The target is a DUF2262 domain-containing protein from an unclassified Nostoc, possibly a single domain of it: MSTNDNDKVKSALDRANSVIRELKHYDKTAKKYAVEQLLKLKNETWLDEGETLTSEEFKNRMTLEGLVFFPDGEAEFYYNDGNLFFGHCILIKMDKHNCFVDASIRG

The starting binder is a nanobody (VHH) of 117 residues: QVQLQESGGGLVQAGGSLRLSCAASGSISSLWRVGWYRQAPGKQRELVAVIRFIIQVYADSVKGRFTISRDNAKNTVYLQMDSLRPEDTAVYYCNALKSAYDSREYWGQGTQVTVSS

In silico complex, binder last:
Amino acid sequence: MSTNDNDKVKSALDRANSVIRELKHYDKTAKKYAVEQLLKLKNETWLDEGETLTSEEFKNRMTLEGLVFFPDGEAEFYYNDGNLFFGHCILIKMDKHNCFVDASIRG
Amino acid sequence: QVQLQESGGGLVQAGGSLRLSCAASGSISSLWRVGWYRQAPGKQRELVAVIRFIIQVYADSVKGRFTISRDNAKNTVYLQMDSLRPEDTAVYYCNALKSAYDSREYWGQGTQVTVSS
């Protein structure tokens, strides 16, 4: 470990502050991405008879609970699932270019 | 006056786990930022993990293995350390900043973590 690692962590903190300053935008974009990746799965696999969720209903159940940043530029958005997936966590990954690249269910 | 007390260090085999605790004499929720640092012999102290509000930041060397968390009810910040490696051997220190506008830092006494192969 070197002093360069401390500088990299400081840079990750600065990026975290930048994301927080525009949190509404990143939250909205992450939820849109989650819908694109997971809504079909929810409607086809996890629903009882007669229930189909809209994009807005899916997003409204999600509550942002955590942001994790790494010096390599990856960031993770952790959402409470509002019982969409029976109490699992929804994890959405953002790459170093601020593009969302993965959505998964963690539990 | 804010006092920080670490606990949970010890000797563990490589691949094992430890959970460090940092208890605060005042309210941990009143602290703006809490973090864990470590210092191995002959090396500079390095930041390992930080928690502030909903934000967590980790050093690359601990990505996927360590998790920082805060329990306001127990007035404690934790560092869960999994998949430990000999290079994680160090004294681990809890650190806190009380305010975004005050650079005053509070430090614990440190707890030794030793990972044997």
């Amino acid at each position: 470990m070197s002093t360069n690692d401390n500088d990299k962590v400081k840079s990750a903190l600065d990026r975290a502050n930048s994301v927080i300053r525009e949190l509404k935008h990143y939250d909205k974009t992450a939820k849109k991405y989650a819908v694109e990746q997971l809504l079909k799965l929810k409607n086809e696999t996890w629903l009882d008879e007669g229930e189909t969720l809209t994009s807005e209903e899916f997003k409204n159940r999600m509550t942002l609970e955590g942001l994790v940043f790494f010096p390599d530029g990856e960031a993770e958005f952790y959402y409470n699932d509002g019982n969409l997936f029976f109490g699992h966590c929804i994890l959405i990954k953002m790459d170093k270019h601020n593009c969302f690249v993965d959505a998964s269910i963690r539990g | 006056q804010v006092q920080l007390q670490e606990s949970g260090g010890g000797l563990v085999q490589a691949g094992g786990s430890l959970r460090l605790s940092c208890a605060a004499s005042g309210s941990i929720s009143s602290l703006w930022r809490v973090g864990w640092y470590r210092q191995a012999p002959g090396k500079q102290r390095e930041l390992v993990a930080v928690i502030r509000f909903i934000i967590q930041v980790y050093a690359d060397s601990v990505k996927g293995r360590f998790t920082i968390s805060r329990d306001n009810a127990k007035n404690t910040v934790y560092l869960q350390m999994d998949s430990l490696r000999p290079e994680d051997t160090a004294v681990y220190y809890c650190n806190a900043l009380k305010s975004a506008y005050d650079s005053r830092e509070y430090w614990g006494q440190g707890t030794q973590v030793t990972v044997s192969s």

Residues are numbered sequentially along each chain, without an antibody numbering scheme. All structures and binding effects here are model predictions, and experiments might show otherwise.

The site combines a helical face of the target, including V9, L13, A16, N17 and I20, with a strand running from L64 to F70 and the loop that follows. The binder's CDR2 pairs with this strand through backbone hydrogen bonds from I54, Q56 and Y58, while R52, F53, I55 and V57 meet the helical face. Framework residues flank it: the binder's R45 and L47 hydrogen-bond to target N6, and its K63 forms salt bridges with target D72 and E74.

Each trial is compared with the reference, the best design up to that point, which is initially the starting binder.

## Trial 1: R33→Q

Carrying R33→Q, the binder is predicted to attach to the target about as firmly as before. This CDR1 position only grazes target L13, whether it holds arginine or glutamine, so its positive charge appears to contribute little. The mutation is not retained.

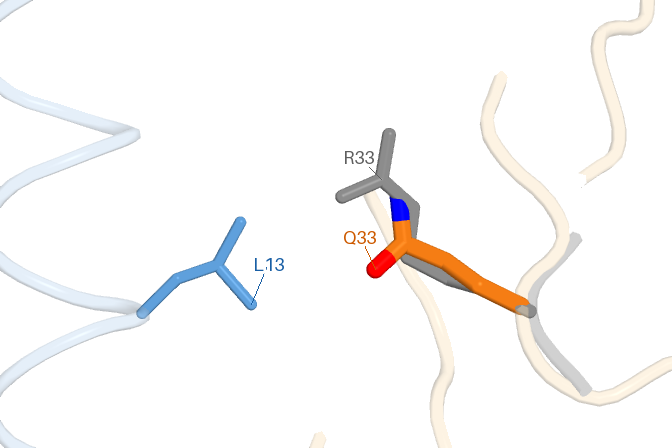
R33→Q beside target L13, with the old side chain in gray, the new one in orange and target residues in blue. Dashes in these pictures mark polar contacts in a single prediction; only those that persist from model to model count as bonds in the text.

## Trial 2: I54→T and V57→I

With I54→T and V57→I together, predicted binding falls sharply, and the variant cannot be placed reliably on the target. In the reference, binder I54 lies against target L64, E65 and L67, and binder V57 against target L13. Threonine brings a hydroxyl to a largely nonpolar contact, and isoleucine may crowd the helix, but their effects cannot be separated.

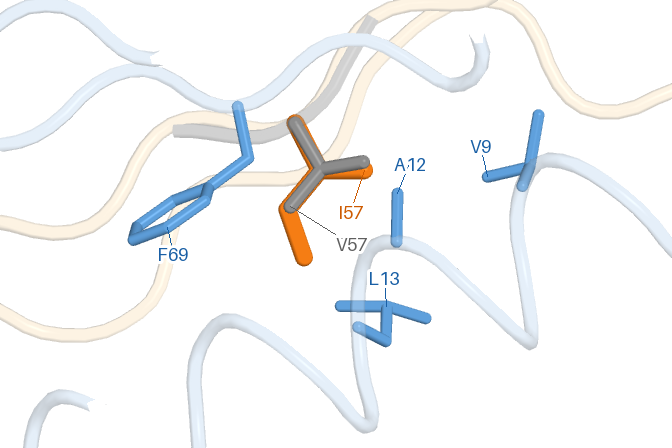
V57→I with target V9, A12, L13 and F69, the variant laid onto the earlier design's pose.

## Trial 3: I54→A and A59→V

The variant with I54→A and A59→V is computed to be far looser than the reference, with no dependable bound arrangement. Alanine removes most of the side chain that meets the target strand, while valine enlarges a CDR2 residue that only brushes target V9 and P71. Both losing pairs replace I54, which suggests that its bulk matters without isolating it.

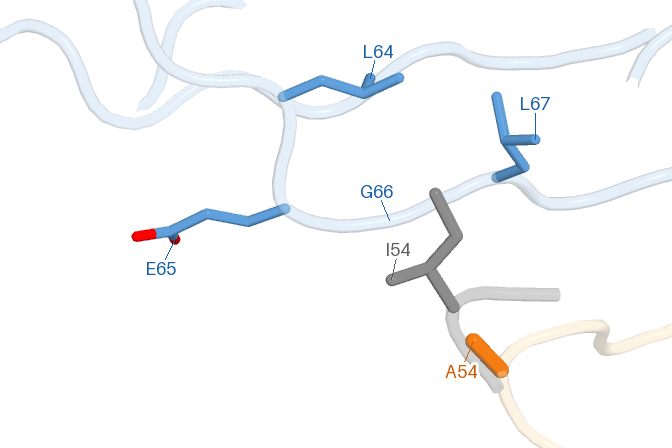
I54→A with target L64, E65, G66 and L67.

## Trial 4: R52→K and F53→V

For predicted binding, R52→K with F53→V is strongly detrimental, and no convincing complex emerges. In the reference, binder R52 hydrogen-bonds to target N17 and binder F53 rests on target I20. Lysine keeps the charge but changes the hydrogen-bonding geometry, and valine has much less reach than phenylalanine. Either could be responsible.

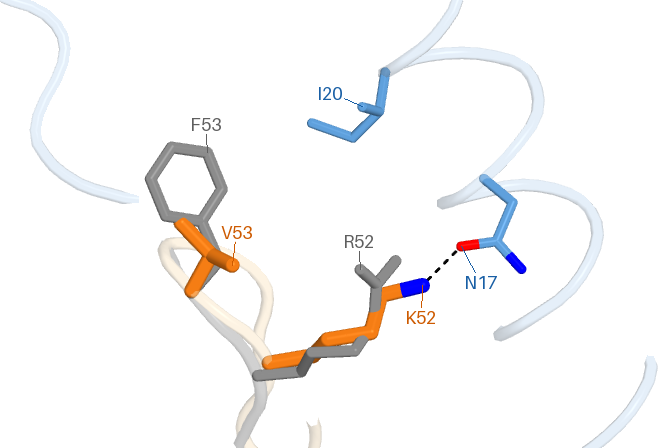
R52→K and F53→V with target N17 and I20.

## Trial 5: R52→T

According to the prediction, the R52→T variant binds far worse than the reference, and its position on the target becomes uncertain. Threonine is polar but short and branched near the backbone, so it probably can neither reach target N17 nor fill the space arginine leaves.

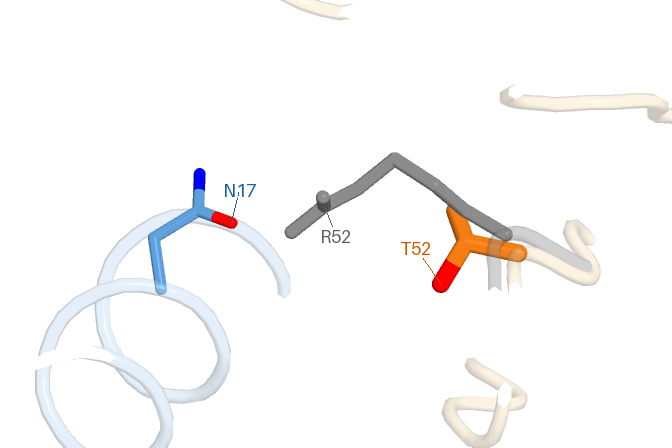
R52→T with target N17.

## Trial 6: Y58→H

Y58→H probably leaves the modelled binder holding the target less tightly. Histidine keeps tyrosine's contacts with target V68 and F70 and the backbone hydrogen bond to F69. Elsewhere, binder D60 comes against target D72, a like charge, and binder L47 loses its hydrogen bond to target N6. The smaller, more polar ring may cover the hydrophobic strand less well.

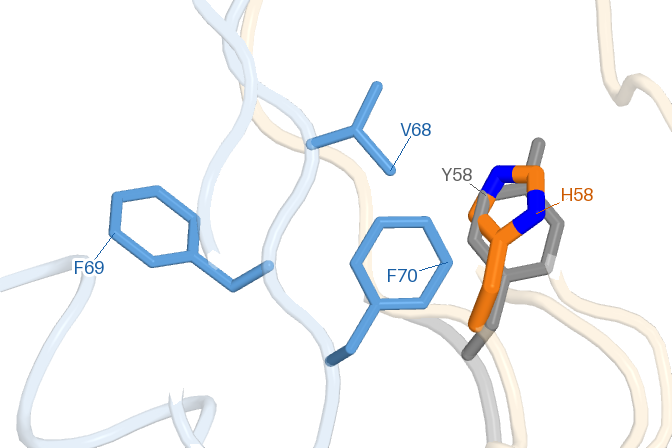
Y58→H with target V68, F69 and F70.

## Trial 7: F53→V

Carrying F53→V alone, the binder is expected to attach far less firmly, and no trustworthy placement is found. The likely cause is the loss of the aromatic ring that covers target I20. This mutation could account for the result of trial 4, leaving the effect of lysine at binder position 52 unknown.

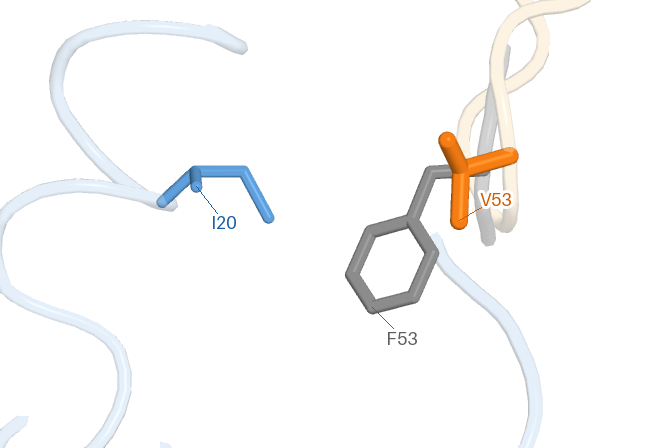
F53→V with target I20.

## Trial 8: I55→M

If I55→M is made, predicted binding stays about level. Methionine touches the same target residues as isoleucine, A16, I20 and F69, where helix and strand meet. This hollow seems to accept a nonpolar side chain of similar size whether branched or not. The reference keeps isoleucine.

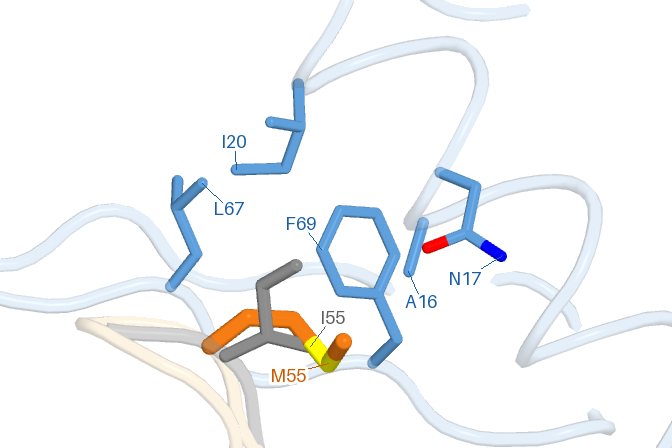
I55→M with target A16, N17, I20, L67 and F69.

## Trial 9: R52→M and Y58→R

The variant with R52→M and Y58→R is predicted to be looser than the reference. Methionine trades the hydrogen bond to target N17 for contact with L13, while arginine keeps tyrosine's partners on the target strand. As in trial 6, binder D60 meets target D72 and binder L47 loses its bond to target N6; binder E46 also leaves the like-charged target D5. Neither mutation can be blamed alone, but the complex evidently can persist without the N17 bond.

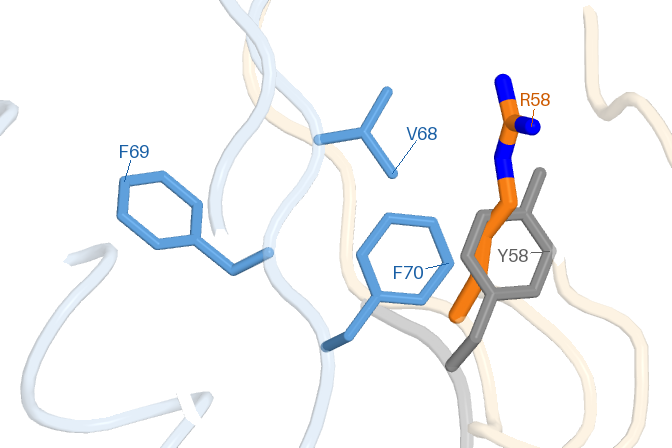
Y58→R with target V68, F69 and F70.

## Trial 10: F53→W

For binding to the target, F53→W is predicted to be beneficial. Tryptophan retains the contact with target I20 and extends to L23, although the hydrogen bond from binder L47 to target N6 is lost. Valine, phenylalanine and tryptophan thus improve in order of size, suggesting that this patch rewards broad nonpolar coverage. The variant becomes the reference.

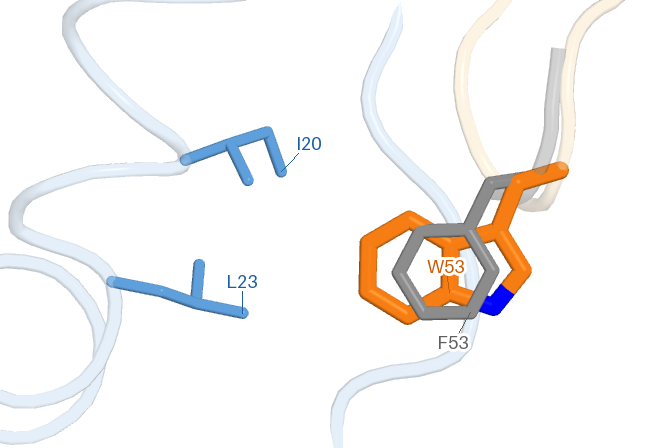
F53→W with target I20 and L23.

## Trial 11: I55→T and E105→Y

According to the prediction, the variant with I55→T and E105→Y binds far worse than the reference and has no reliable docked position. Binder I55 now lies against target I20, L67 and F69, nonpolar surroundings that should suit a hydroxyl poorly. E105, in CDR3, makes no lasting target contact. Threonine is therefore the more natural suspect, though an indirect effect of tyrosine remains possible.

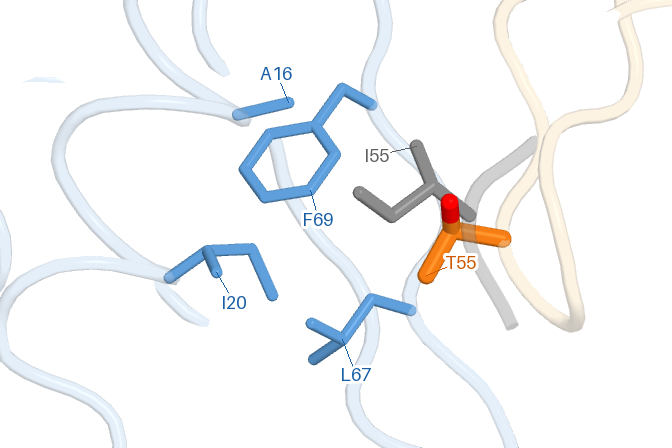
I55→T with target A16, I20, L67 and F69, the variant laid onto the earlier design's pose.

## Trial 12: Y58→W and E105→L

Together, Y58→W and E105→L are expected to leave the binder holding the target much less tightly, with its placement unresolved. Tryptophan may be too bulky for tyrosine's seat on target V68 and F70. However, both variants that replace binder E105 fare badly, so that residue may matter in a way the contacts do not show.

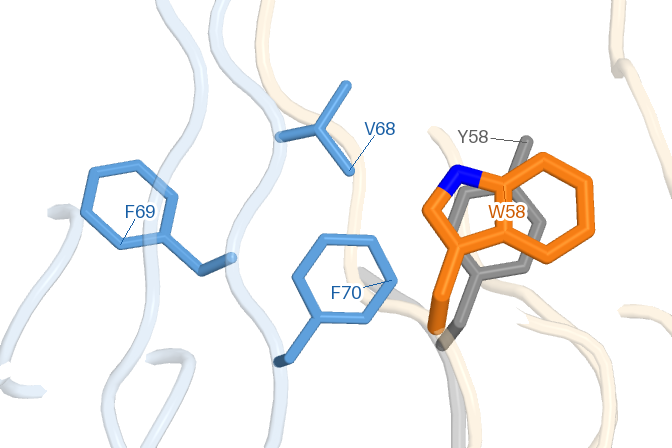
Y58→W with target V68, F69 and F70.

## Trial 13: R52→Q

Carrying R52→Q, the binder is predicted to attach more firmly. Glutamine preserves the hydrogen bond to target N17. Binder L47 regains its bond to target N6 and binder V57 reaches target A12, while binder I55 loses touch with target F69. A neutral amide may satisfy N17 without the cost of holding a charge beside a nonpolar surface. The new reference carries both Q52 and W53.

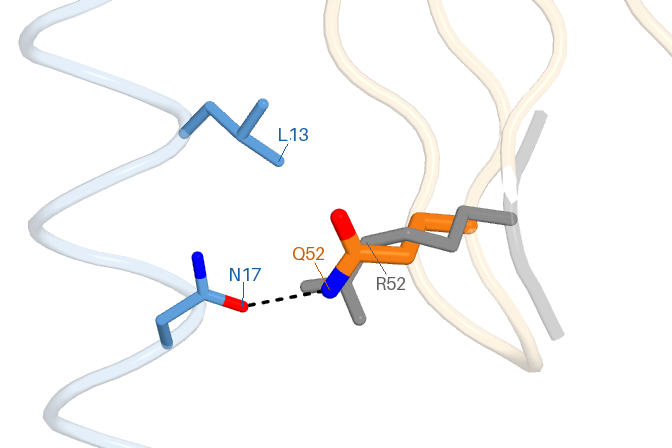
R52→Q with target L13 and N17.

## Trial 14: R33→E

With R33→E, computed binding stays essentially where it is. Arginine only skims target L13 and N17, whereas glutamate forms a salt bridge with target K10. Binder L47 and Q52 also add contacts with target N6 and L13, respectively. The salt bridge may merely repay the cost of stripping water from its charges. The mutation is not retained.

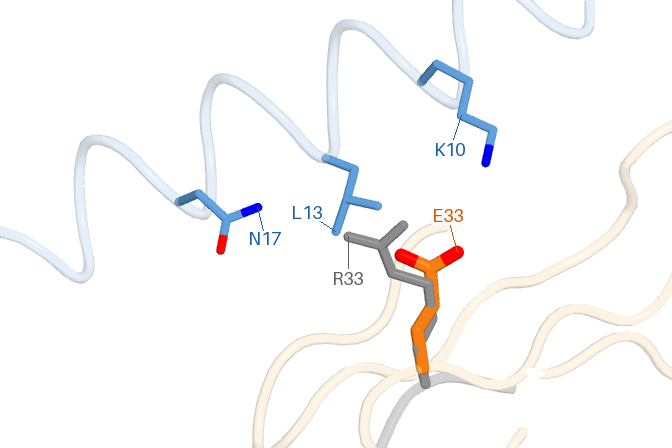
R33→E with target K10, L13 and N17.

## Trial 15: R33→Q and Q56→M

The variant with R33→Q and Q56→M is predicted to be tighter than the reference. Binder Q33 remains marginal, just brushing target L13. Methionine keeps the backbone hydrogen bonds to target L67 and F69 and the contact with V68, and also lies over G66, where the lack of a side chain leaves room. Binder L47 additionally settles against target N6. Since R33→Q was neutral in trial 1, methionine is the likelier source of the gain, though it is not tested alone. Both mutations are carried forward.

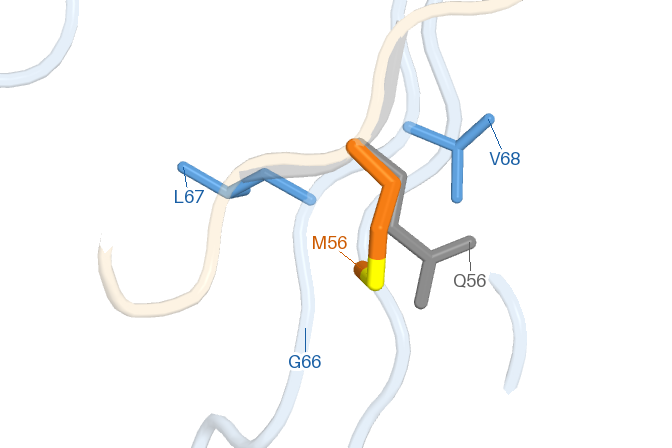
Q56→M with target G66, L67 and V68.

## Trial 16: I55→R

For modelled binding, I55→R is severely detrimental, leaving no credible complex. In the reference, isoleucine sits against target A16 and I20. Arginine would force a long, charged side chain into this hydrophobic hollow, which plausibly explains why it is rejected where methionine was tolerated.

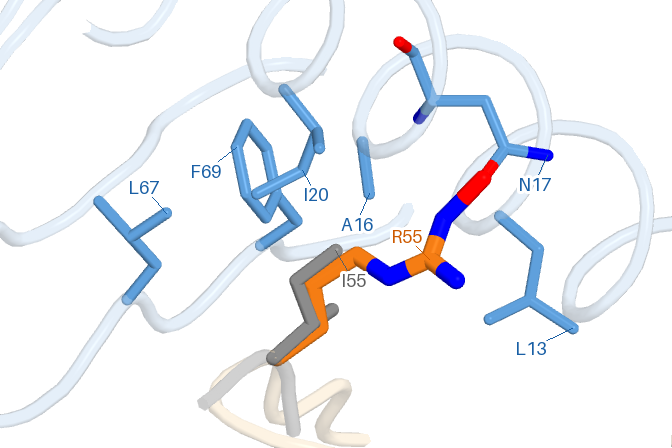
I55→R with target L13, A16, N17, I20, L67 and F69.

## Trial 17: M56→V

According to the prediction, the M56→V variant binds worse than the reference. The backbone hydrogen bonds to target L67 and F69 survive, but the contacts with G66 and V68 disappear, as does the packing of binder L47 against target N6. Valine generally suits strands, yet here it seems too short to lie across the neighboring one.

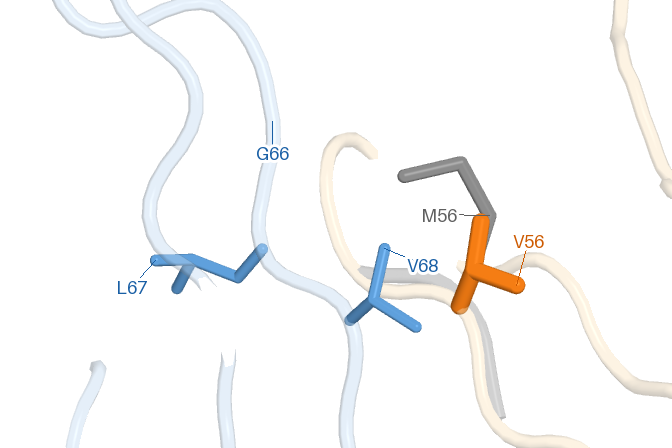
M56→V with target G66, L67 and V68.

## Trial 18: Q52→F

Q52→F probably leaves the modelled binder holding the target far less tightly. Phenylalanine gives up the hydrogen bond to target N17 and leans on L13 and I20. Binder I55 regains target F69, but binder L47 loses its packing against target N6 and K10, and binder I54 its packing against target L67. The rigid ring appears to unsettle the wider interface while leaving N17 without its partner.

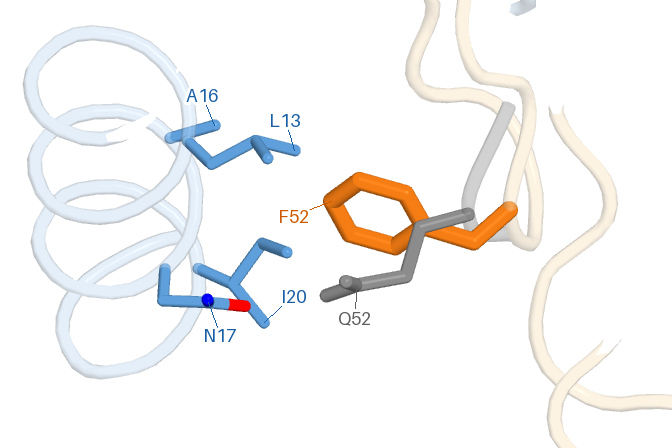
Q52→F with target L13, A16, N17 and I20.

## Trial 19: V57→G

Carrying V57→G, the binder is predicted to attach far less firmly. Valine nestles among target V9, A12, L13 and F69, whereas glycine makes only faint contact with F69. Binder V50 now meets target L13, but binder R45 loses its hydrogen bond to target N6 and binder L47 its contact with target K10. Glycine probably both empties a hydrophobic pocket and loosens the CDR2 strand.

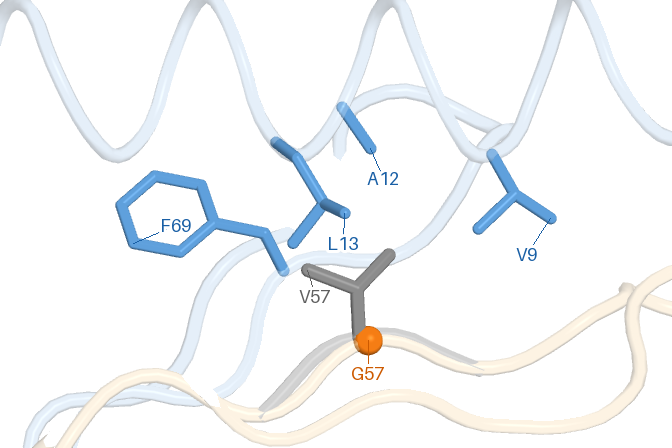
V57→G with target V9, A12, L13 and F69.

## The final design

The best design is that of trial 15, with R33→Q, R52→Q, F53→W and Q56→M. It is predicted to bind far better than the starting binder, through a confidently modelled interface.

Its sequence is: QVQLQESGGGLVQAGGSLRLSCAASGSISSLWQVGWYRQAPGKQRELVAVIQWIIMVYADSVKGRFTISRDNAKNTVYLQMDSLRPEDTAVYYCNALKSAYDSREYWGQGTQVTVSS

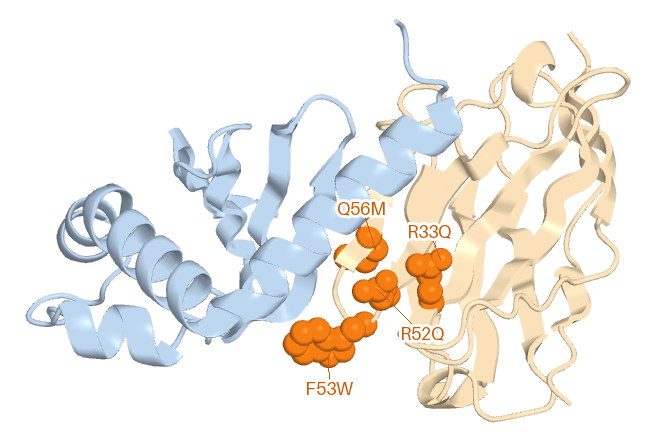
The whole final complex, with the target in pale blue, the binder in pale orange and the side chains that differ from the start as orange spheres.

## What the target asks of a binder

The predictions favor an interface carried by CDR2, with the backbone of binder positions 54 and 56 paired to target L67 and F69. Toward the helical face, they favor a neutral, flexible hydrogen-bonding residue at binder position 52 for target N17, and a large aromatic at 53 to cover target I20 and L23. The hydrophobic hollows are best served by isoleucine or methionine at binder position 55 and valine at 57.

Along the target strand, the preference is for a long nonpolar side chain at binder position 56, spanning target G66 and V68, and tyrosine at 58, over target V68 and F70. Binder I54 is best kept, although it is changed only in pairs. The framework contacts with target N6, D72 and E74 remain in the final design but are not tested directly, and binder position 33 tolerates positive, neutral or negative residues.

The predictions argue against shrinking binder positions 53, 56 or 57, placing a charge at 55, or putting a short branched residue or a rigid ring at 52. They also give reason for caution over a polar residue at 54 or 55, and over replacing E105 despite its lack of steady target contact.